# Substitutions in a nanobody against a serine hydrolase

The starting design is a nanobody modelled against a serine hydrolase family protein from unclassified Candidatus Naiadarchaeales.

Starting design: QVQLVESGGGLVQAGGSLRLSCAASGRTSDIDTMGWFRQAPGKEREIVGAILWSDGQTYYADSVRGRVTISRDYAQNTVYLQMNSLKPEDTAVYYCAANEHPFGYNPGKARGYGYWGQGTQVTVSS

Target: MNFLILHGYGGYPNENWFPWIKKELEKLGHTVEVPQLPESEKPDLGKWMDEVAKYDEIFGGDLIIIGHSMGVTLGLRKLETIENPIKAFISVAGFAEKLDSRYDKVVKTFMETQFDWEKIKQNCKSFYVYQSDNDSYVPVQAGEKLSKNLGAEFILVKNAGHFNSFAGYNKFESLLEKIKTIL

Modelled complex:
Amino acid sequence: MNFLILHGYGGYPNENWFPWIKKELEKLGHTVEVPQLPESEKPDLGKWMDEVAKYDEIFGGDLIIIGHSMGVTLGLRKLETIENPIKAFISVAGFAEKLDSRYDKVVKTFMETQFDWEKIKQNCKSFYVYQSDNDSYVPVQAGEKLSKNLGAEFILVKNAGHFNSFAGYNKFESLLEKIKTIL
Amino acid sequence: QVQLVESGGGLVQAGGSLRLSCAASGRTSDIDTMGWFRQAPGKEREIVGAILWSDGQTYYADSVRGRVTISRDYAQNTVYLQMNSLKPEDTAVYYCAANEHPFGYNPGKARGYGYWGQGTQVTVSS
Repeated sequence: MNFLILHGYGGYPNENWFPWIKKELEKLGHTVEVPQLPESEKPDLGKWMDEVAKYDEIFGGDLIIIGHSMGVTLGLRKLETIENPIKAFISVAGFAEKLDSRYDKVVKTFMETQFDWEKIKQNCKSFYVYQSDNDSYVPVQAGEKLSKNLGAEFILVKNAGHFNSFAGYNKFESLLEKIKTIL
Repeated sequence: QVQLVESGGGLVQAGGSLRLSCAASGRTSDIDTMGWFRQAPGKEREIVGAILWSDGQTYYADSVRGRVTISRDYAQNTVYLQMNSLKPEDTAVYYCAANEHPFGYNPGKARGYGYWGQGTQVTVSS
């Protein structure tokens, strides 16, 4: 299997649980890509989509995308554009709407058009949404709405914060176990 | 710009308690996270703990877990560090720090904090 892990605003490849899950999946014989999205503290949809386009050759039935936070939003925009449906899309602390916070200006270019949920669902076989009950940035309702729009399996995790190092997420063992059930 | 001023340091006997304050001024609406660090003589500066400005969620270093509490007064733009059961090895200069960018940030790394106070000395006598 191929995996593409997409970080969020201000993120980088070696943050949070990304390097840990990459190593675990590689031990199982999978190929894992964790790109550095350009100017991650000043996100721009066009520039981020250009970076993801470098991976177009792996898009197909052998790809699983895992997004964290705004990386989920990027993944959804990519799914609007592909021709070969992927195997699965996993959202960790993701959202597809402005959240009425000071960060709304940061996500502006990603939210200028409504998401084409029918196109997104045509381009991916299964969807999974991980949401925390106490995320300081992403209200649980935003995860529930995202899950409903995707027809996803909704997985509520108690006290997971933003699924980042601040919340103790340098590893994410239950995600690894979930991925094994998908394969 | 954010300016940070620590206060409340001093001399305290082992087993005692002390409360440090850090008043923030300037563009305080841009703060995402505030942290407390300390530096003992001859040692590297180390994290004590951190707090998310928006909702008060906290992170504590293992070396102090259970003995310290970080809290905030949002209206006064002030963060507090309550230290209990103090030991001589807690003797250090304590620094308040802040950053504006939460995502991807490791709260234990000083490099991630863009604003620092001048520090306040805490001395714990045996």

The binder's CDR1 loop hydrogen-bonds to target Arg102, Tyr103 and Tyr137, while CDR2 meets target Asn134, Ser136 and Phe166. CDR3 lies against a largely aromatic surface that includes target Tyr9, Tyr103 and Tyr137. Numbering is sequential along each chain and follows no antibody scheme.

Every structure and outcome here is a computer prediction, with no laboratory measurement behind it. Each round makes substitutions in the parent, the best binder so far, and they are kept only if the variant beats it.

1. Binder Met34 has no steady target contact, and His101 rests against target Glu41. What is the expected outcome of M34V with H101R? Probably improved binding, and this becomes the parent. Val34 stays out of contact, while Arg101 keeps the packing and adds a salt bridge to Glu41. That charge pairing is the likely reason, though neither substitution is tested alone.

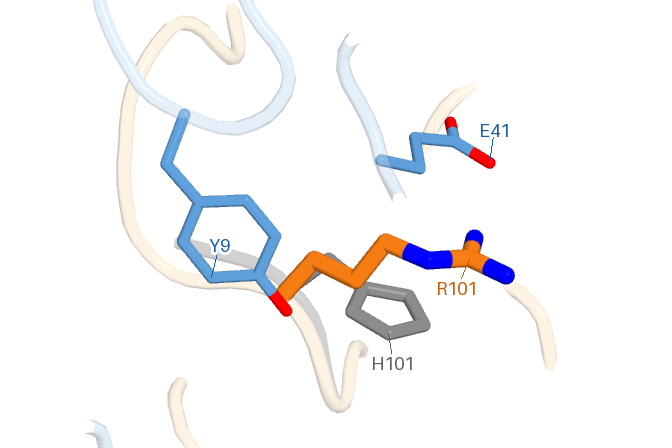
H101R beside target Tyr9 and Glu41, with the old side chain gray, the new one orange and target residues blue. Only one of the repeated predictions is pictured each time, with dashes for its possible hydrogen bonds; the text follows the consensus of the predictions, so the two can differ.

2. Binder Asp32 hydrogen-bonds to target Tyr103 and Tyr137, and binder Phe103 nestles among target Tyr9, Tyr137 and His162. Do D32L and F103D damage the interface? Yes, predicted binding suffers badly. No reliable pose emerges, plausibly because leucine cannot make those hydrogen bonds and aspartate puts a charge among aromatic rings.

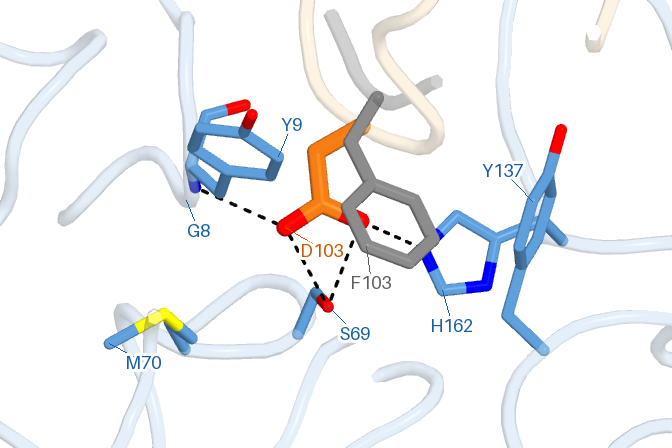
F103D with target Tyr9, Tyr137 and His162.

3. Binder Asn106 grazes target Tyr12 and Ser165, binder Pro107 leans on target Ser165 and Phe166, and binder Gly114 has no steady contact. Should we expect N106G, P107Q and G114D to boost binding? Yes, a boost is predicted, and all three carry forward. Only Gln107 contacts the target steadily, keeping Phe166 and hydrogen-bonding to Tyr137. The pose shifts: binder Pro102 trades target Tyr137 for Val106, and binder Phe103 gains target Phe95 and Val107. This added nonpolar packing may outweigh the loss of the Arg101 salt bridge.

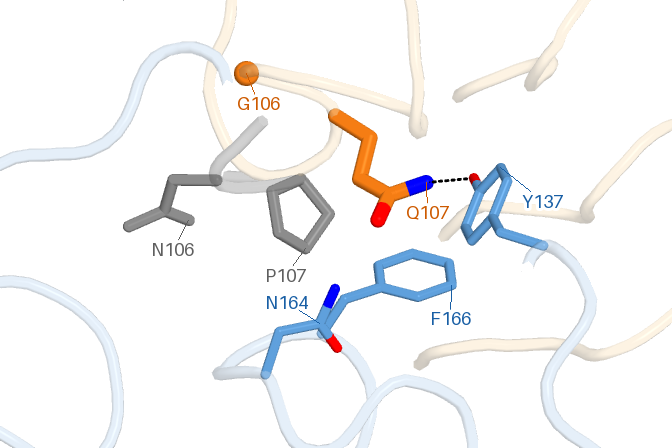
P107Q and N106G near target Tyr137 and Phe166, with the old binder laid onto the new pose.

4. Binder Gln57 hydrogen-bonds to the target's Ser136 and Asn134 backbone, while binder Gln107 engages target Tyr137 and Phe166. Verdict on Q57E with Q107L? Strongly detrimental, by prediction. The binder cannot be placed with confidence, perhaps because both substitutions remove hydrogen-bond donors.

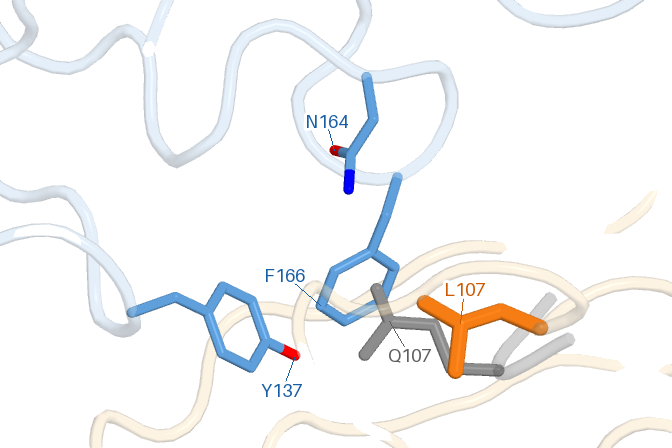
Q107L with target Tyr137, Asn164 and Phe166.

5. Binder Tyr59 lies against target Phe166, and binder Pro102 against target Tyr9, Tyr103 and Val106. What is expected of Y59L with P102N? Probably much diminished binding. Leu59 keeps its contact, but Asn102 only brushes the nearby tyrosines, and binder Tyr105 loses target Tyr9. Despite some gains elsewhere, a polar amide seems a poor substitute for proline here.

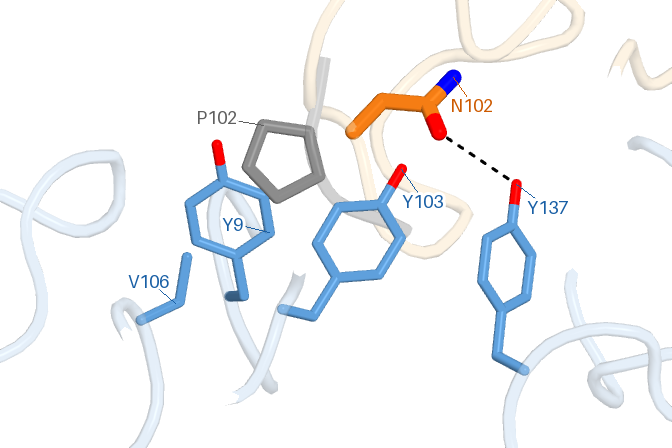
P102N with target Tyr9, Tyr103 and Val106.

6. Binder Thr33 skims target Tyr137, and binder Asp55 hydrogen-bonds to target Ser136. Binder Tyr105 covers target Tyr9, Gly10 and Glu41, hydrogen-bonding to the last two. Do T33Y, D55R and Y105I harm the interface? Yes, binding likely suffers severely. There is no dependable pose to inspect, but losing the hydrogen bonds at 55 and 105 could contribute.

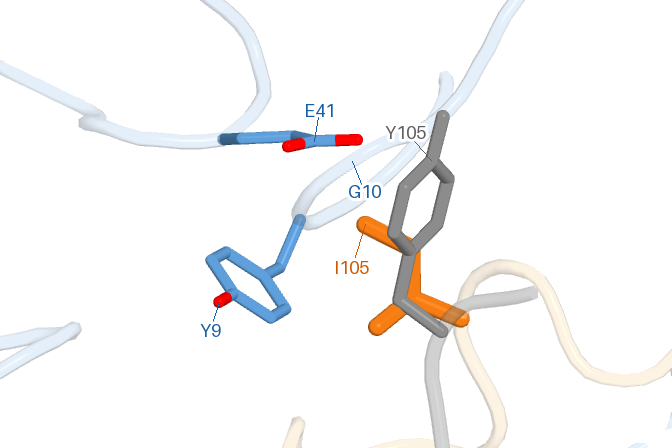
Y105I with target Tyr9, Gly10 and Glu41.

7. Binder Phe103 sits among target Tyr9, Phe95, Tyr103, Val107 and Tyr137, while binder Tyr105 holds target Gly10 and Glu41. Should F103I with Y105M strengthen binding? No, expect a decline. In a shifted pose, Ile103 has no steady contact and Met105 moves to target Phe166. The two rings probably help seat CDR3.

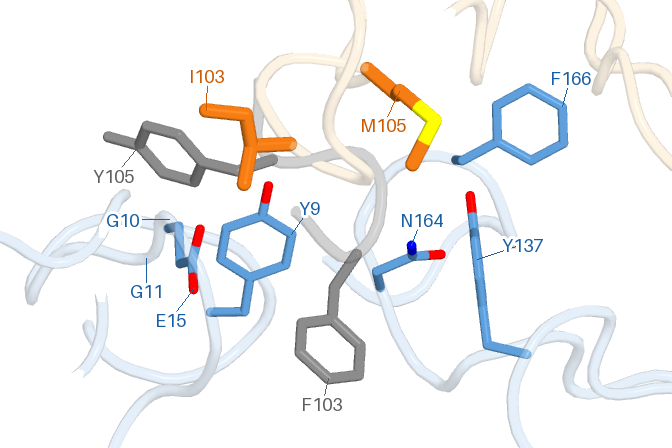
F103I and Y105M with target Tyr9, Tyr137 and Phe166, the old binder laid onto the new pose.

8. Binder Asn99 lacks steady contacts, and Arg101 now only grazes target Glu41 and Tyr103. Verdict on N99R with R101D? Predicted to be detrimental. Both new residues touch the target only lightly, so contacts explain little, though Asp101 might repel Glu41.

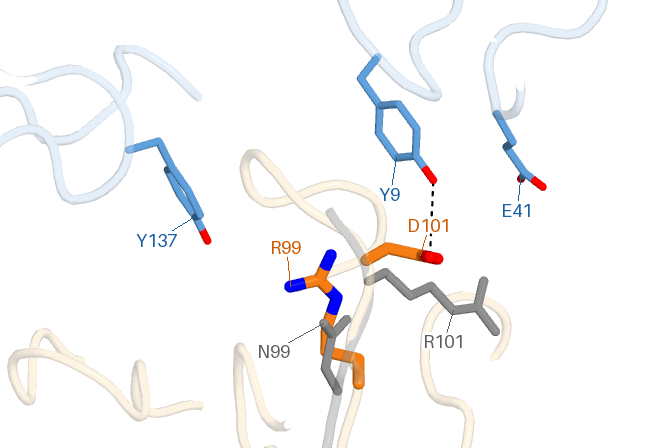
R101D and N99R with target Tyr9, Glu41 and Tyr137.

9. Binder Ser54 brushes target Ser136, binder Asp55 hydrogen-bonds to it, and binder Pro102 meets target Tyr9, Tyr103 and Val106. What should come of S54L, D55N and P102A? Probably diminished binding. Asn55 and Ala102 keep those contacts, but Leu54 makes none, and binder Gln57 loses both hydrogen bonds. A disturbed CDR2 may be responsible.

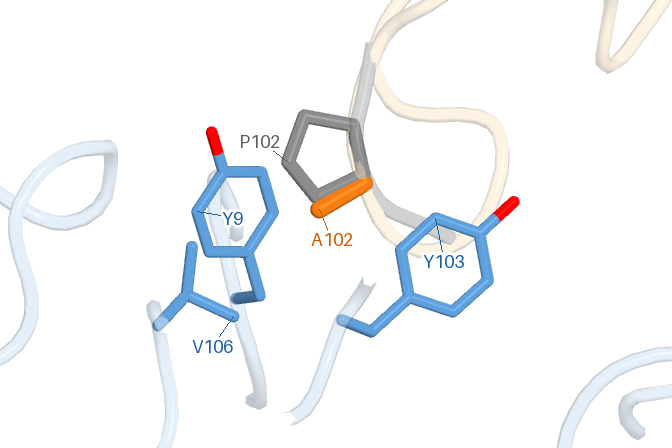
P102A with target Tyr9, Tyr103 and Val106.

10. Binder Ser29 and Ile31 make backbone hydrogen bonds to target Arg102, and binder Tyr59 touches target Phe166. Would S29F, I31T and Y59T damage the interface? Yes, predicted binding falls sharply. No trustworthy pose results and the cause is unclear, although new side chains could reshape the CDR1 backbone.

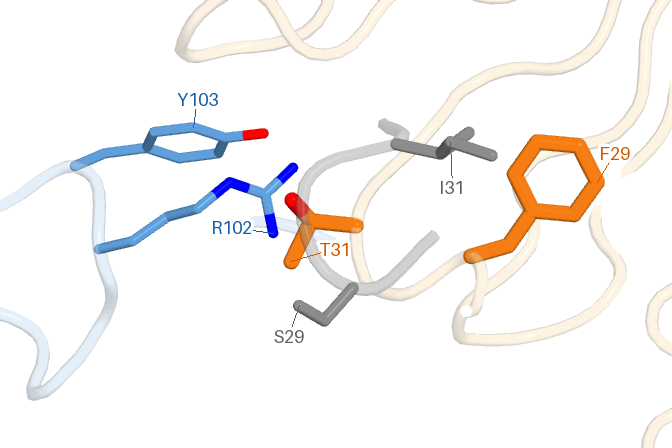
I31T and S29F near target Arg102 and Tyr103, laid onto the parent's pose.

11. Binder Tyr59 rests on target Phe166, while binder Gly108 has no steady contact. Should we expect a boost from Y59D with G108L? Yes, a boost is predicted, giving a new parent. Asp59 still meets Phe166, Leu108 settles against target Ser165 and Phe166, and binder Phe103 gains target Leu99. The added nonpolar contact plausibly helps, even though binder Ala50 loses Phe166 and binder Gln107 loses its hydrogen bond.

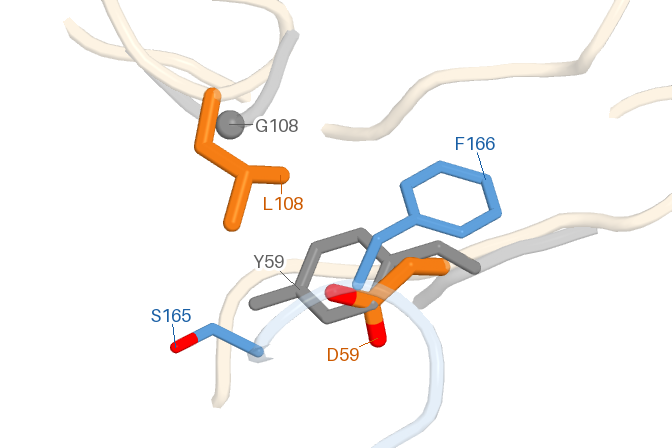
Y59D and G108L with target Ser165 and Phe166.

12. In this parent, binder Arg101 forms a salt bridge with target Glu41 and a backbone hydrogen bond to target Tyr103. Binder Gln107 touches target Phe166. Verdict on R101Y with Q107F? Highly detrimental in the prediction, with no reliable placement. Tyrosine forfeits the charge pairing, and two new rings may crowd the loop.

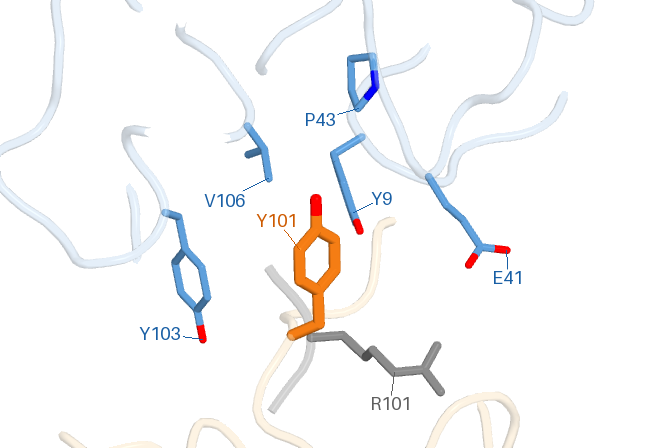
R101Y near target Tyr9, Glu41 and Tyr103, laid onto the parent's pose.

13. Binder Asp55 hydrogen-bonds to target Ser136, while binder Arg101 and Tyr105 both engage target Glu41. What is the expected outcome of D55G, R101E and Y105F? Probably far weaker binding, and the pose is uncertain. Glu41 would face a like charge and lose its hydroxyl partner, which may compound the loss at Ser136.

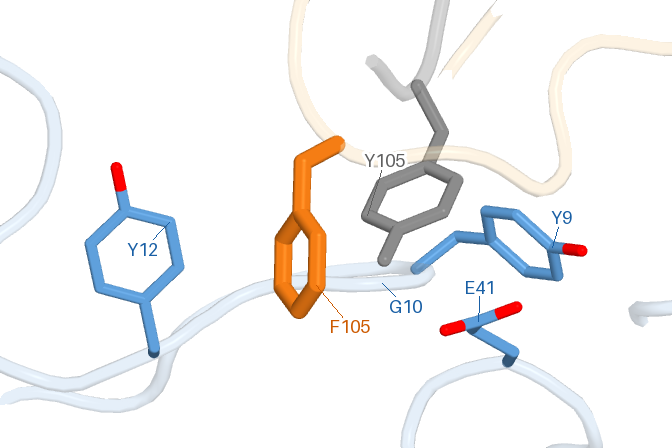
Y105F near target Tyr9, Gly10 and Glu41, laid onto the parent's pose.

14. Binder Leu52 presses on target Phe166, and binder Asp55 hydrogen-bonds to target Ser136. Do L52Y and D55Y hurt the interface? Yes, binding is expected to suffer greatly. Tyr52 retains Phe166, but Tyr55 merely skims Ser136 and binder Gln57 loses both hydrogen bonds. The bulkier rings probably disrupt this polar patch.

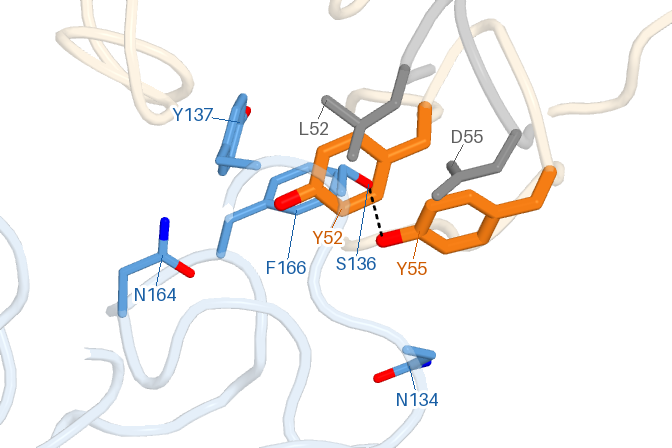
L52Y and D55Y with target Asn134, Ser136 and Phe166.

15. Binder Ile31 grazes target Arg102, binder Asp32 hydrogen-bonds to target Tyr103 and Tyr137, and binder Tyr105 to target Glu41. Should I31T, D32L and Y105R boost binding? No, expect a steep decline. No convincing pose appears, possibly because CDR1 and CDR3 lose anchors together.

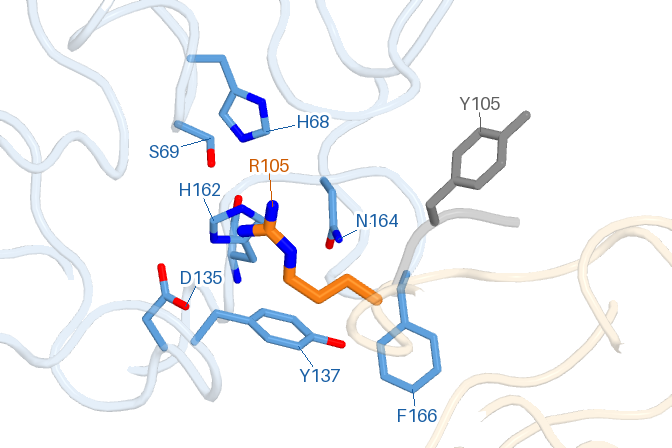
Y105R near target Ser69, Tyr137 and His162, laid onto the parent's pose.

16. Binder Leu52 contacts target Phe166, and binder Pro102 fits against target Tyr9, Tyr103 and Val106. Verdict on L52Y with P102V? Predicted to be very detrimental, leaving the pose unresolved. Losing proline's backbone constraint may matter, as may the extra bulk at 52.

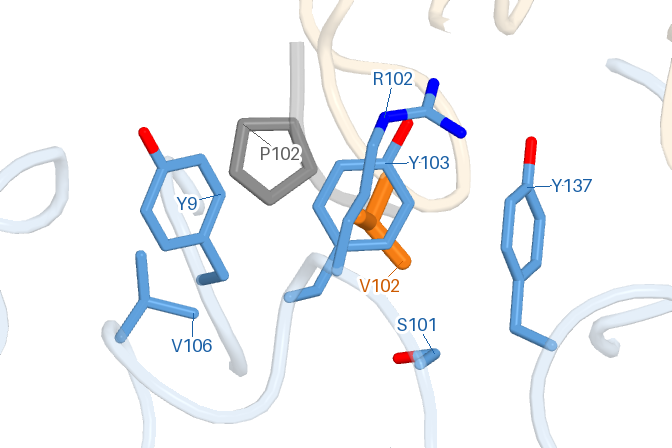
P102V near target Tyr9, Tyr103 and Val106, laid onto the parent's pose.

17. Binder Pro102 and Tyr105 share target Tyr9, and respectively reach target Val106 and Glu41. What is expected of P102F with Y105L? Probably greatly diminished binding, with no dependable pose. Phenylalanine may overfill proline's space, while leucine cannot hydrogen-bond to Glu41.

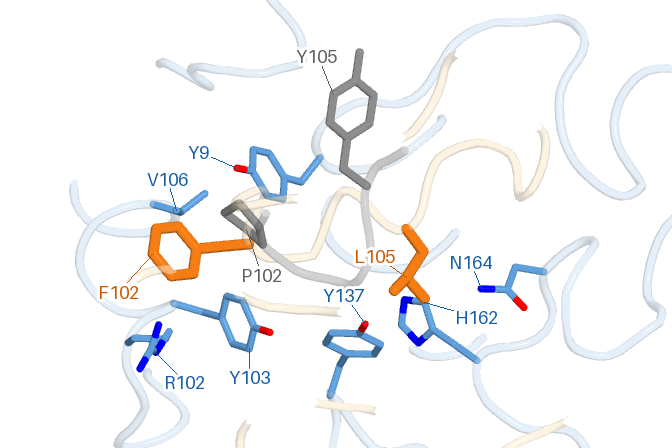
P102F and Y105L with target Tyr9, Tyr103 and Tyr137.

18. Binder Ser29 brushes target Arg102, to which binder Asp30 makes a backbone hydrogen bond. Binder Tyr105 covers target Tyr9, Gly10 and Glu41. Do S29F, D30Q and Y105G damage the interface? Yes, predicted binding suffers heavily. The CDR1 contacts persist, but Gly105 hardly reaches the target, and binder Asp55 and Gln57 lose their hydrogen bonds. Removing the tyrosine is the likeliest cause.

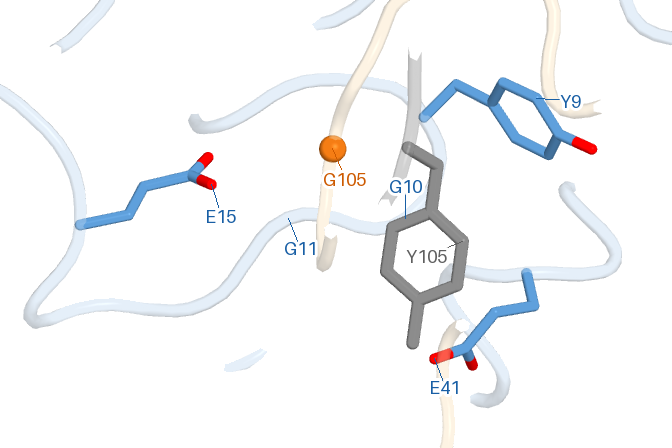
Y105G with target Tyr9, Gly10 and Glu41.

The best design comes from round 11 and is predicted to bind far better than the start. It carries M34V, Y59D, H101R, N106G, P107Q, G108L and G114D.

Final design: QVQLVESGGGLVQAGGSLRLSCAASGRTSDIDTVGWFRQAPGKEREIVGAILWSDGQTDYADSVRGRVTISRDYAQNTVYLQMNSLKPEDTAVYYCAANERPFGYGQLKARGYDYWGQGTQVTVSS

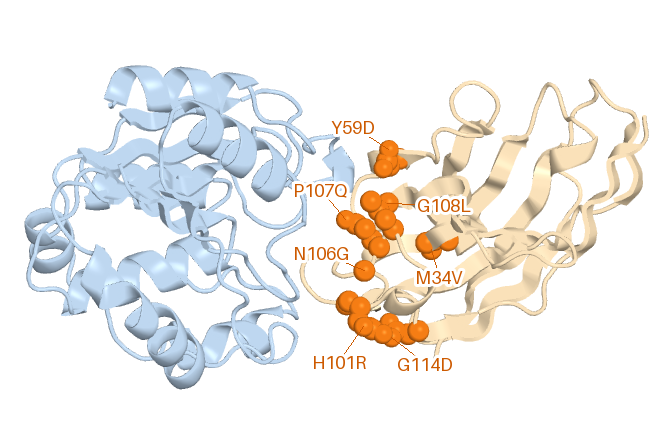
The final complex, with the target pale blue, the binder pale orange and side chains that differ from the start as orange spheres.

What does this target want from a binder? Substitutions always come in groups here, so preferences at single positions are inferences. The predictions favor a CDR3 with a positive charge at 101 for target Glu41, and proline at 102 against target Tyr9, Tyr103 and Val106. They also favor phenylalanine at 103 among the target's aromatic rings, and tyrosine at 105, whose ring packs while its hydroxyl reaches Glu41.

Around target Phe166, they favor binder Leu52, Gln107 and Leu108, while position 59 need not be aromatic. Binder Asp32 supplies hydrogen bonds to target Tyr103 and Tyr137, and binder Asp55 and Gln57 hold the target's Asn134 and Ser136 patch. The predictions argue against acidic residues at binder positions 101 and 103, replacing the rings at 102, 103 or 105, adding bulk at 52 and 55, and giving up the polar side chain at 32.